Replacements in a nanobody designed against flagellar protein FlgN

The target is flagellar protein FlgN from a Rhodospirillaceae bacterium.

Target sequence: MTEPRLVIENFVDTMTQLMELLTAETNILNNNNYNELEPIQTRKLHLSKAYEDAQRKLQEQQNSLDCLNEDERQDLRDLYKKFRGVLSENMIVLRGSHDATERVIELVIDAVKKERGSQTQSIPAFKARPQGYKAYASA

Starting nanobody, numbered sequentially along the chain: DVQLQESGGGLVQAGGSLRLSCAASGSGSGPLFAGWWRQAPGKEREFVARIHSPHFTSLADSVKGRFTISIDSAENTLALQMNRLKPEDTAVYYCFAFGSGQYWGQGTQVTVSS

All structures and effects described here are computed, and none has been measured in an experiment.

1. Changing the nanobody's histidine 52 to valine, in CDR2, gives a predicted gain. His52 lies against the target's Val12, Thr16 and Leu79 and hydrogen bonds to Thr16, whereas the smaller valine touches only Val12. Other binder residues make up for this: Arg50 takes over the hydrogen bond to Thr16, Phe33 reaches Leu79, and Phe98 reaches Lys82. A compact nonpolar side chain probably suits this partly hydrophobic spot and lets its neighbours settle against the target helices. The Val52 design becomes the running best.

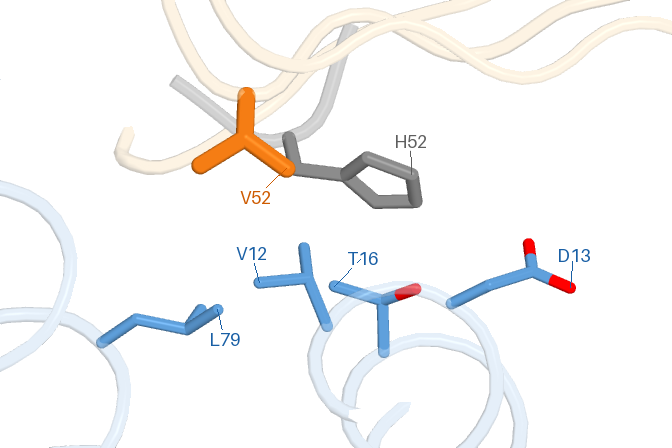
Histidine 52 to valine, with the old side chain in gray, the new one in orange, and the target's Val12, Asp13, Thr16 and Leu79 in blue. Only one of the repeated predictions is pictured each time, with dashes for its possible hydrogen bonds; the text goes by what most predictions agree on, which may be fewer bonds.

2. This step combines leucine 32 to arginine, phenylalanine 33 to leucine and phenylalanine 56 to methionine, and predicted binding is much weaker. In the running best, Leu32 of CDR1 rests on the target's Asp78, Leu79 and Lys82, while Phe33 covers Thr16, Met19, Glu20 and Leu79. Phe56 of CDR2 sits among the target's Ile8, Val12, Leu68 and Glu72. The variant has no reliable placement, so its contacts cannot be read. Removing both rings and putting a positive charge near Lys82 are plausible causes, but they cannot be separated.

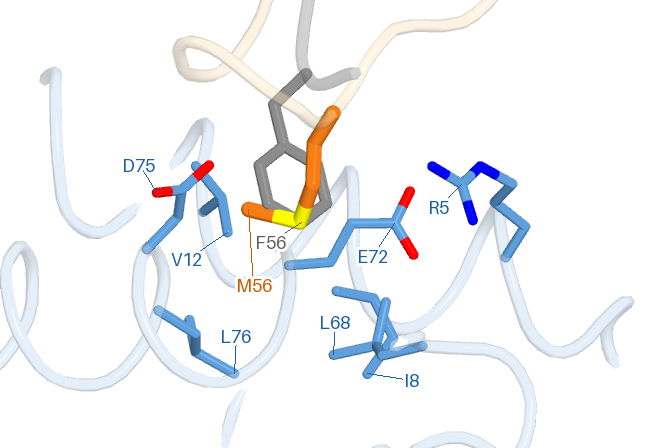
Phenylalanine 56 to methionine, shown with target residues including Ile8, Val12, Leu68 and Glu72.

3. Phenylalanine 33 to glycine, phenylalanine 56 to leucine and serine 58 to arginine are together expected to hurt. The binder shifts, and Gly33 makes no lasting contact. Leu56 keeps the target's Val12 but trades Ile8, Leu68 and Glu72 for Asp75, Leu76 and Leu79. Arg58 forms a salt bridge with the target's Asp13, where serine had a hydrogen bond. Meanwhile the binder's Arg50 loses its links to Thr16 and Glu20. The new charge pair seems not to cover these losses, and the replacements are dropped.

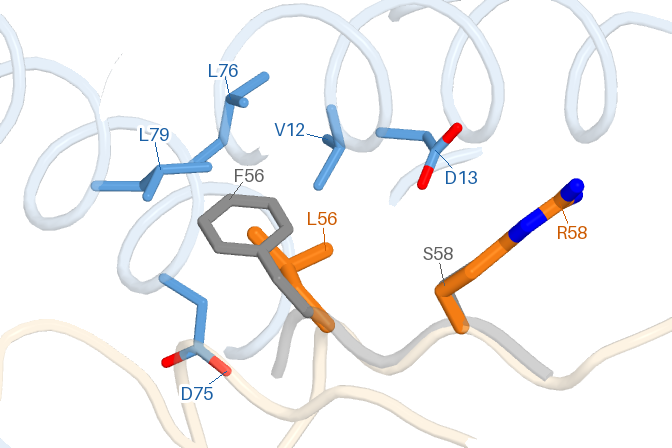
Phenylalanine 56 to leucine and serine 58 to arginine, with the old binder laid onto the new pose, near the target's Val12, Asp13, Asp75, Leu76 and Leu79.

4. With phenylalanine 56 to tyrosine, serine 58 to isoleucine and serine 100 to glutamate, the result is a large predicted loss. No dependable binding arrangement emerges. Tyrosine brings a hydroxyl to the largely hydrophobic patch around the target's Ile8 and Val12, and isoleucine cannot keep Ser58's hydrogen bond to the target's Asp13. Ser100, in CDR3, has no steady contact to lose, though glutamate adds negative charge against an already acidic face. Any of these could contribute.

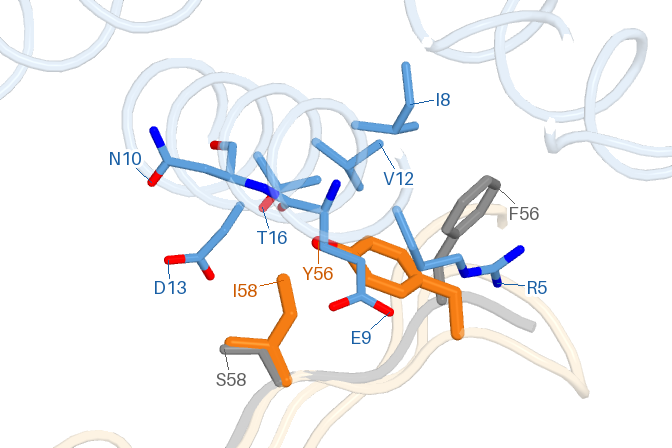
Phenylalanine 56 to tyrosine and serine 58 to isoleucine, laid onto the earlier pose, with target residues including Ile8, Val12 and Asp13.

5. After phenylalanine 33 to asparagine alone, the nanobody is predicted to bind far more weakly. The ring spans the target's Thr16, Met19, Glu20 and Leu79, and with asparagine the complex can no longer be modelled with confidence. This single replacement shows that position 33 matters. A small amide probably cannot supply the broad, flat surface that the ring lays against the helix.

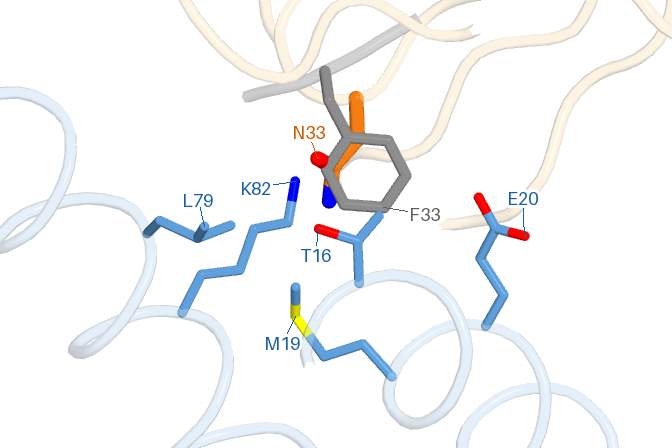
Phenylalanine 33 to asparagine, with the target's Thr16, Met19, Glu20, Leu79 and Lys82.

6. Glutamine 102 to phenylalanine, in CDR3, makes predicted binding weaker. Gln102 only grazes the target's Glu20 and Thr23. The new ring does rest against Glu20, but the binder's Phe96 loses its own contact with that residue. One aromatic contact appears simply to displace another, and a polar side chain may be the better neighbour for this glutamate. Gln102 stays.

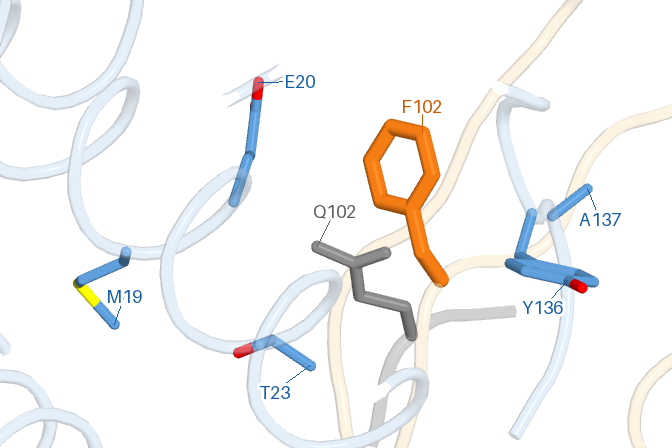
Glutamine 102 to phenylalanine, with target residues including Met19, Glu20 and Thr23.

7. Serine 58 to aspartate is expected to hurt a great deal. The serine hydroxyl hydrogen bonds to the target's Asp13. Aspartate puts a negative charge beside that same carboxylate, and the binder moves. Repulsion in place of a hydrogen bond is the likely explanation.

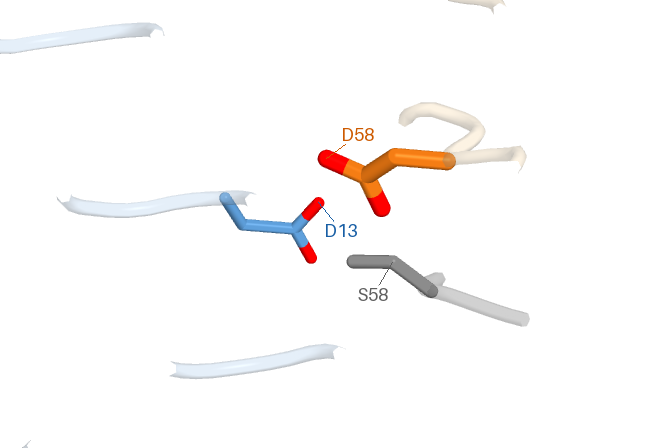
Serine 58 to aspartate, beside the target's Asp13.

8. Leucine 32 to isoleucine, serine 53 to glycine and glycine 99 to proline leave predicted binding about the same. In a shifted pose, Ile32 keeps the target's Lys82 and exchanges Asp78 and Leu79 for Met19. Gly53 lacks the serine's hydrogen bond to Asp75, and Pro99 loses the backbone hydrogen bond that Gly99 makes to Lys82. The binder's Phe33, Phe96 and Phe98 also give up some contact. The contacts do not explain why all this costs so little. The running best is unchanged.

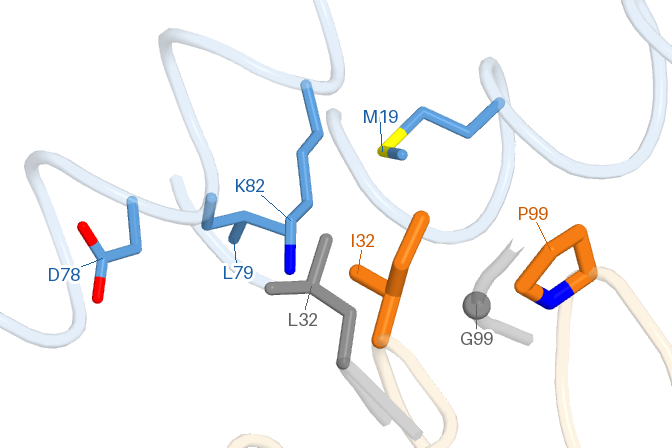
Leucine 32 to isoleucine and glycine 99 to proline, with the target's Met19, Asp78, Leu79 and Lys82.

9. For arginine 50 to threonine, in CDR2, there is a large predicted loss. Arg50 forms salt bridges with the target's Asp13 and Glu20, and it both touches and hydrogen bonds to Thr16 between them. These residues lie on successive turns of one helix, so a long, positive side chain can engage them together. Threonine has neither the reach nor the charge, which probably explains why the variant finds no convincing position on the target.

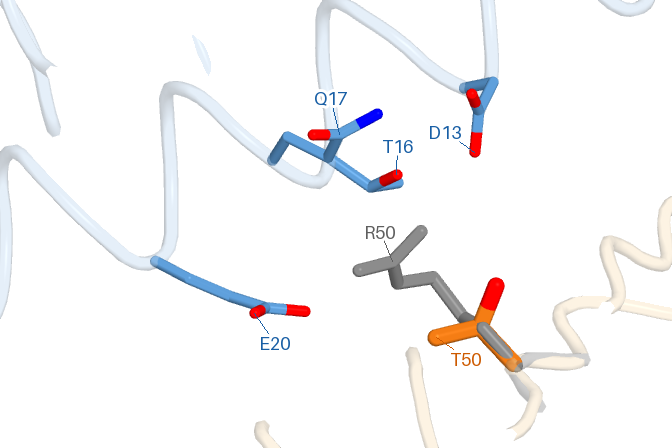
Arginine 50 to threonine, laid onto the earlier pose, with the target's Asp13, Thr16, Gln17 and Glu20.

10. Glycine 99 to tyrosine makes no real difference to predicted binding. The backbone hydrogen bond to the target's Lys82 gives way to a marginal contact, and the binder's Phe98 loses Lys82 too. The added ring finds little to rest on. As in step 8, that hydrogen bond looks dispensable. Gly99 is retained.

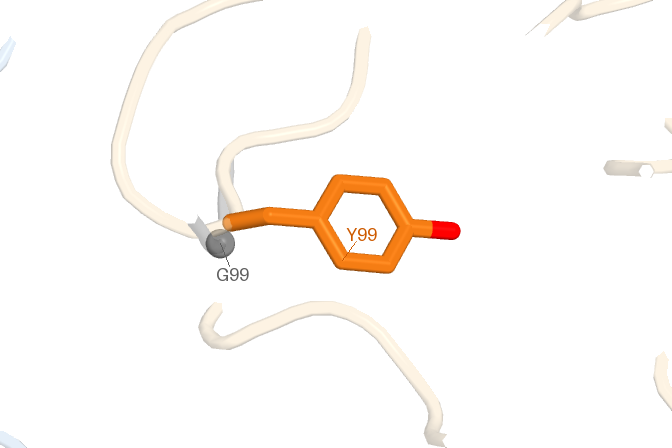
Glycine 99 to tyrosine, with no target residue close enough to be drawn.

11. With phenylalanine 98 to leucine, in CDR3, the nanobody is predicted to bind much more tightly. Phe98 touches the target's Met19, Glu20 and Thr23 on one helix and Lys82 and Val86 on another. Leucine keeps only the contacts on the first. The binder's Leu32 now reaches Met19 and makes a backbone hydrogen bond to Lys82, while Gly99 loses its own, and both Leu32 and Phe33 leave Leu79. The smaller, branched side chain may fit better beside Met19 and make room for CDR1. This design, carrying Val52 and Leu98, is now the running best.

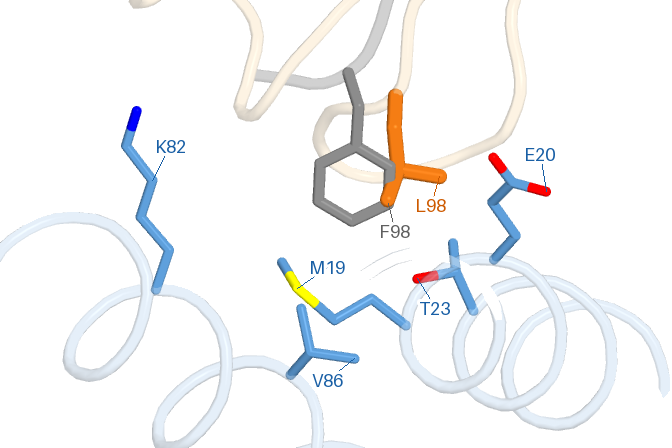
Phenylalanine 98 to leucine, with the target's Met19, Glu20, Thr23, Lys82 and Val86.

12. Arginine 50 to asparagine, valine 52 to arginine and phenylalanine 56 to tryptophan make predicted binding far weaker. The variant cannot be placed reliably. Asparagine removes the charge that pairs with the target's Asp13 and Glu20. Arg52 brings a long, charged side chain to where valine now touches the target's Leu79, and tryptophan enlarges the ring by Ile8 and Val12. Step 9 suggests that losing Arg50 could be enough, and an arginine at 52 does not rescue this combination.

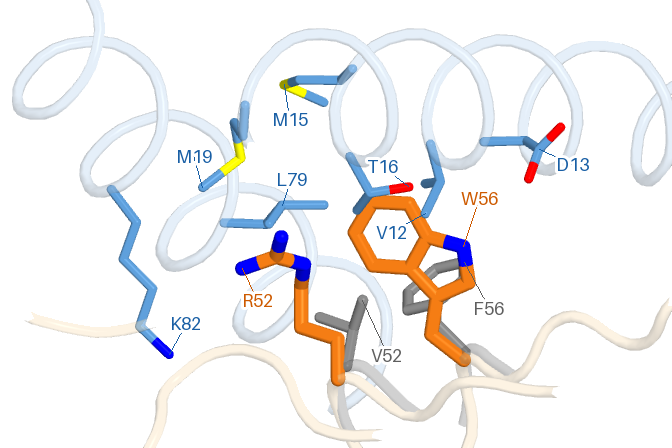
Phenylalanine 56 to tryptophan and valine 52 to arginine, laid onto the earlier pose, with target residues including Val12, Thr16, Met19 and Leu79.

13. The next step joins leucine 98 to tyrosine, serine 100 to tryptophan and glycine 101 to asparagine, and the variant is predicted to bind much worse. Tyr98 keeps the target's Glu20 but loses Met19 and Thr23. Trp100 reaches the target's Glu89, while Asn101 merely brushes Asn27. The binder's Val52 gains Thr16, but Leu32 loses Met19, Phe33 loses Thr16, and Arg50 loses its hydrogen bond to Thr16. Added bulk in CDR3 may be prying the central residues away, though no single replacement can be blamed.

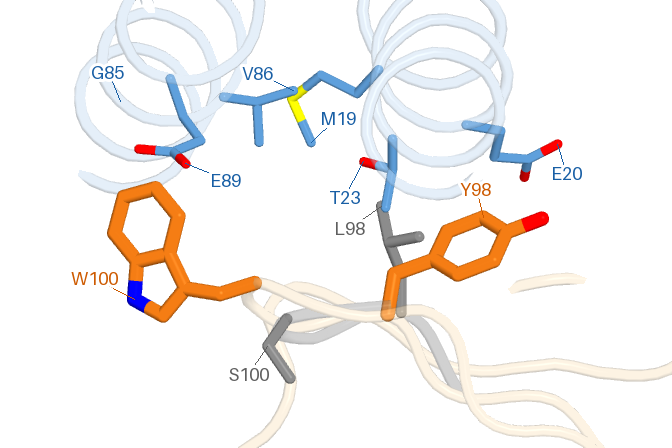
Leucine 98 to tyrosine and serine 100 to tryptophan, with target residues including Met19, Glu20, Thr23 and Glu89.

14. Leucine 98 to proline gives a large predicted loss. The contacts with the target's Met19, Glu20 and Thr23 disappear, and the nanobody adopts a different pose in which Pro98 only just reaches the target's Arg5. Proline lacks leucine's reach and restricts the backbone, so it may distort CDR3 as well as vacate the site. Leu98 stays.

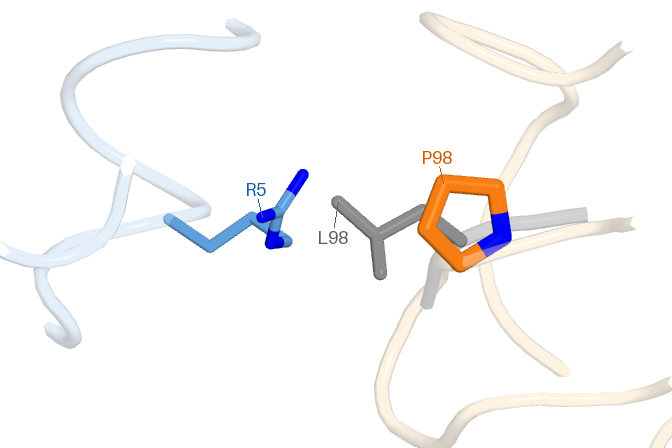
Leucine 98 to proline, with the old binder laid onto the new pose, near the target's Arg5.

15. Predicted binding is essentially unchanged by phenylalanine 33 to histidine. The new ring keeps the target's Thr16 and Glu20, loses Met19, and adds a hydrogen bond to Glu20. The binder's Arg50 loses its salt bridge to Asp13, so gains and losses may cancel. Set beside the asparagine of step 5, this suggests that a flat ring matters more here than strict hydrophobicity. The running best keeps Phe33.

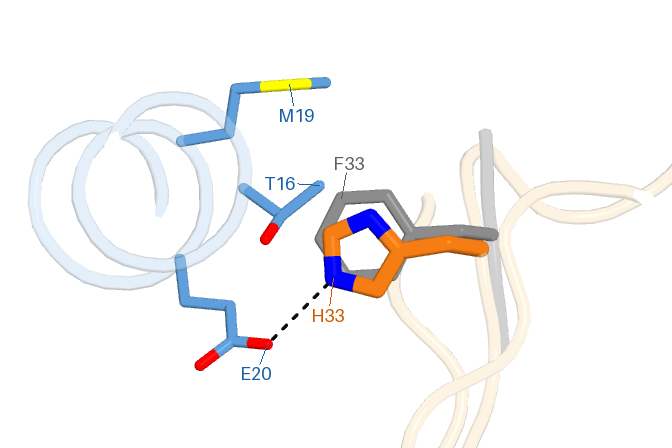
Phenylalanine 33 to histidine, with the target's Thr16, Met19 and Glu20.

16. Taken together, histidine 55 to asparagine, glycine 101 to arginine and glutamine 102 to leucine are expected to hurt badly. His55, in CDR2, touches the target's Asp71 and Glu72, hydrogen bonds to Asp75, and makes a backbone hydrogen bond to Arg5. Gly101 has only faint contact with the target's Thr23 and Asn27. In the running best, Gln102 hydrogen bonds to the backbone of Glu20, which a leucine side chain cannot do. The variant yields no trustworthy pose, so the cause is uncertain.

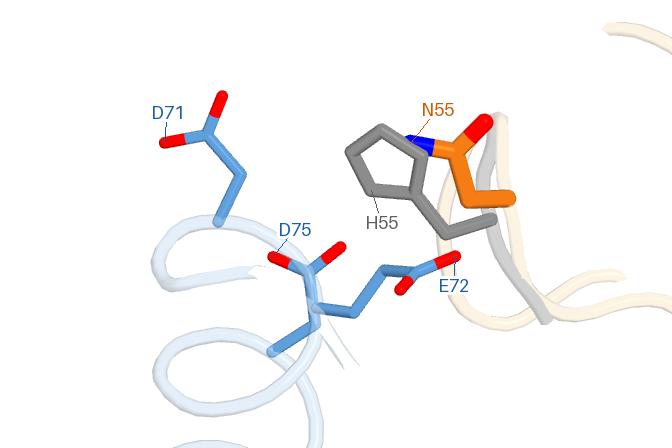
Histidine 55 to asparagine, laid onto the earlier pose, with the target's Asp71, Glu72 and Asp75.

17. Phenylalanine 33 to tryptophan, phenylalanine 56 to tyrosine and phenylalanine 96 to tryptophan leave the nanobody predicted to bind far more weakly. Phe33 lies on the target's Thr16, Met19 and Glu20, Phe56 on the patch around Ile8 and Val12, and Phe96 of CDR3 on Glu20. Each ring grows, and the binder no longer docks with any certainty. Crowding is a reasonable guess. Tyr56 also appears in step 4, but is never tested alone.

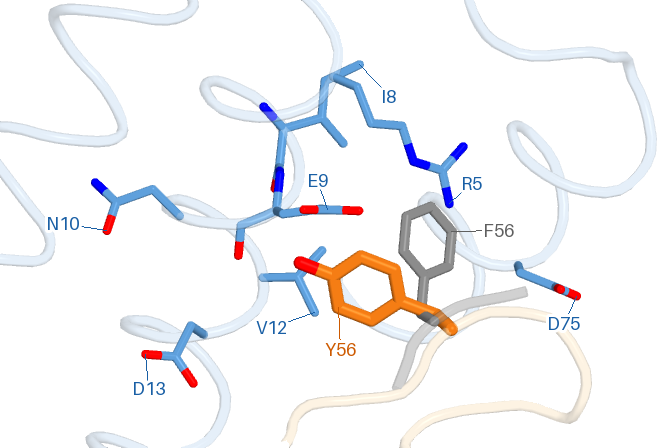
Phenylalanine 56 to tyrosine, laid onto the earlier pose, with target residues including Ile8, Val12, Asp13 and Asp75.

18. With leucine 32 to histidine, histidine 55 to asparagine and glycine 101 to arginine, predicted binding is stronger. His32 keeps the target's Met19 and Lys82 but loses the backbone hydrogen bond to Lys82. Asn55 preserves the hydrogen bonds to Arg5 and Asp75 and the contact with Glu72, while giving up Asp71. Arg101 only skims Thr23, and the binder's Phe56 loses Leu68. These contacts do not explain the gain, although extra positive charge may suit the acidic surface. Asn55 and Arg101 are shared with step 16, so the contrast points to keeping Gln102, adding His32, or both. All three replacements are carried forward.

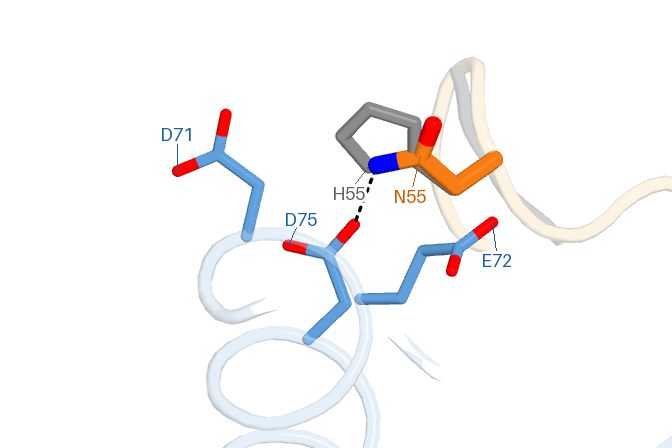
Histidine 55 to asparagine, with the target's Asp71, Glu72 and Asp75.

The design from step 18 is the best overall, combining His32, Val52, Asn55, Leu98 and Arg101. It is predicted to bind much more tightly than the starting nanobody, and its interface is modelled with confidence.

Final sequence: DVQLQESGGGLVQAGGSLRLSCAASGSGSGPHFAGWWRQAPGKEREFVARIVSPNFTSLADSVKGRFTISIDSAENTLALQMNRLKPEDTAVYYCFALGSRQYWGQGTQVTVSS

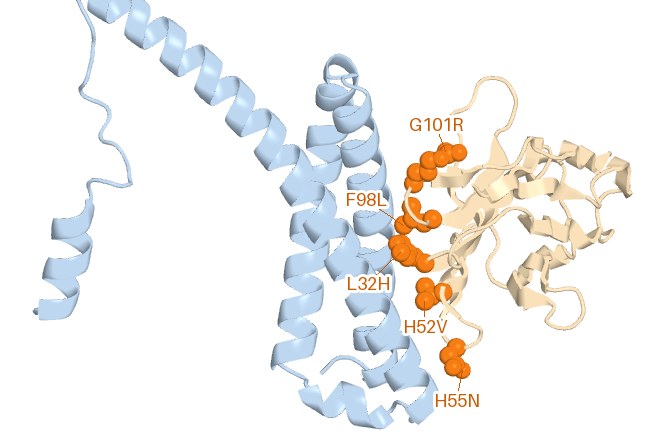
The whole final complex, with the target in pale blue, the binder in pale orange, and side chains that differ from the start as orange spheres.

Against FlgN, the predictions favor a binder that pairs with the acidic residues along the helices and fits the hydrophobic patches between them without excess bulk. Arginine at binder position 50 links the target's Asp13, Thr16 and Glu20. Position 33 wants a flat ring, phenylalanine or histidine, over Thr16 and Glu20. Leucine at 98, beside Met19 and Thr23, and valine at 52, near Val12 and Leu79, both do better than the rings they replace. Phenylalanine at 56 covers Ile8 and Val12, though its alternatives are tested only in combinations.

Around that core, the favored design uses polar side chains: Ser58 for the target's Asp13, Ser53 and Asn55 for Asp75, and Gln102 for the backbone of Glu20. Binder positions 32 and 99 appear more tolerant. The predictions argue against a negative charge facing Asp13, a short neutral residue at 50, a small amide at 33, proline at 98, phenylalanine at 102, and enlarging several interface side chains at once.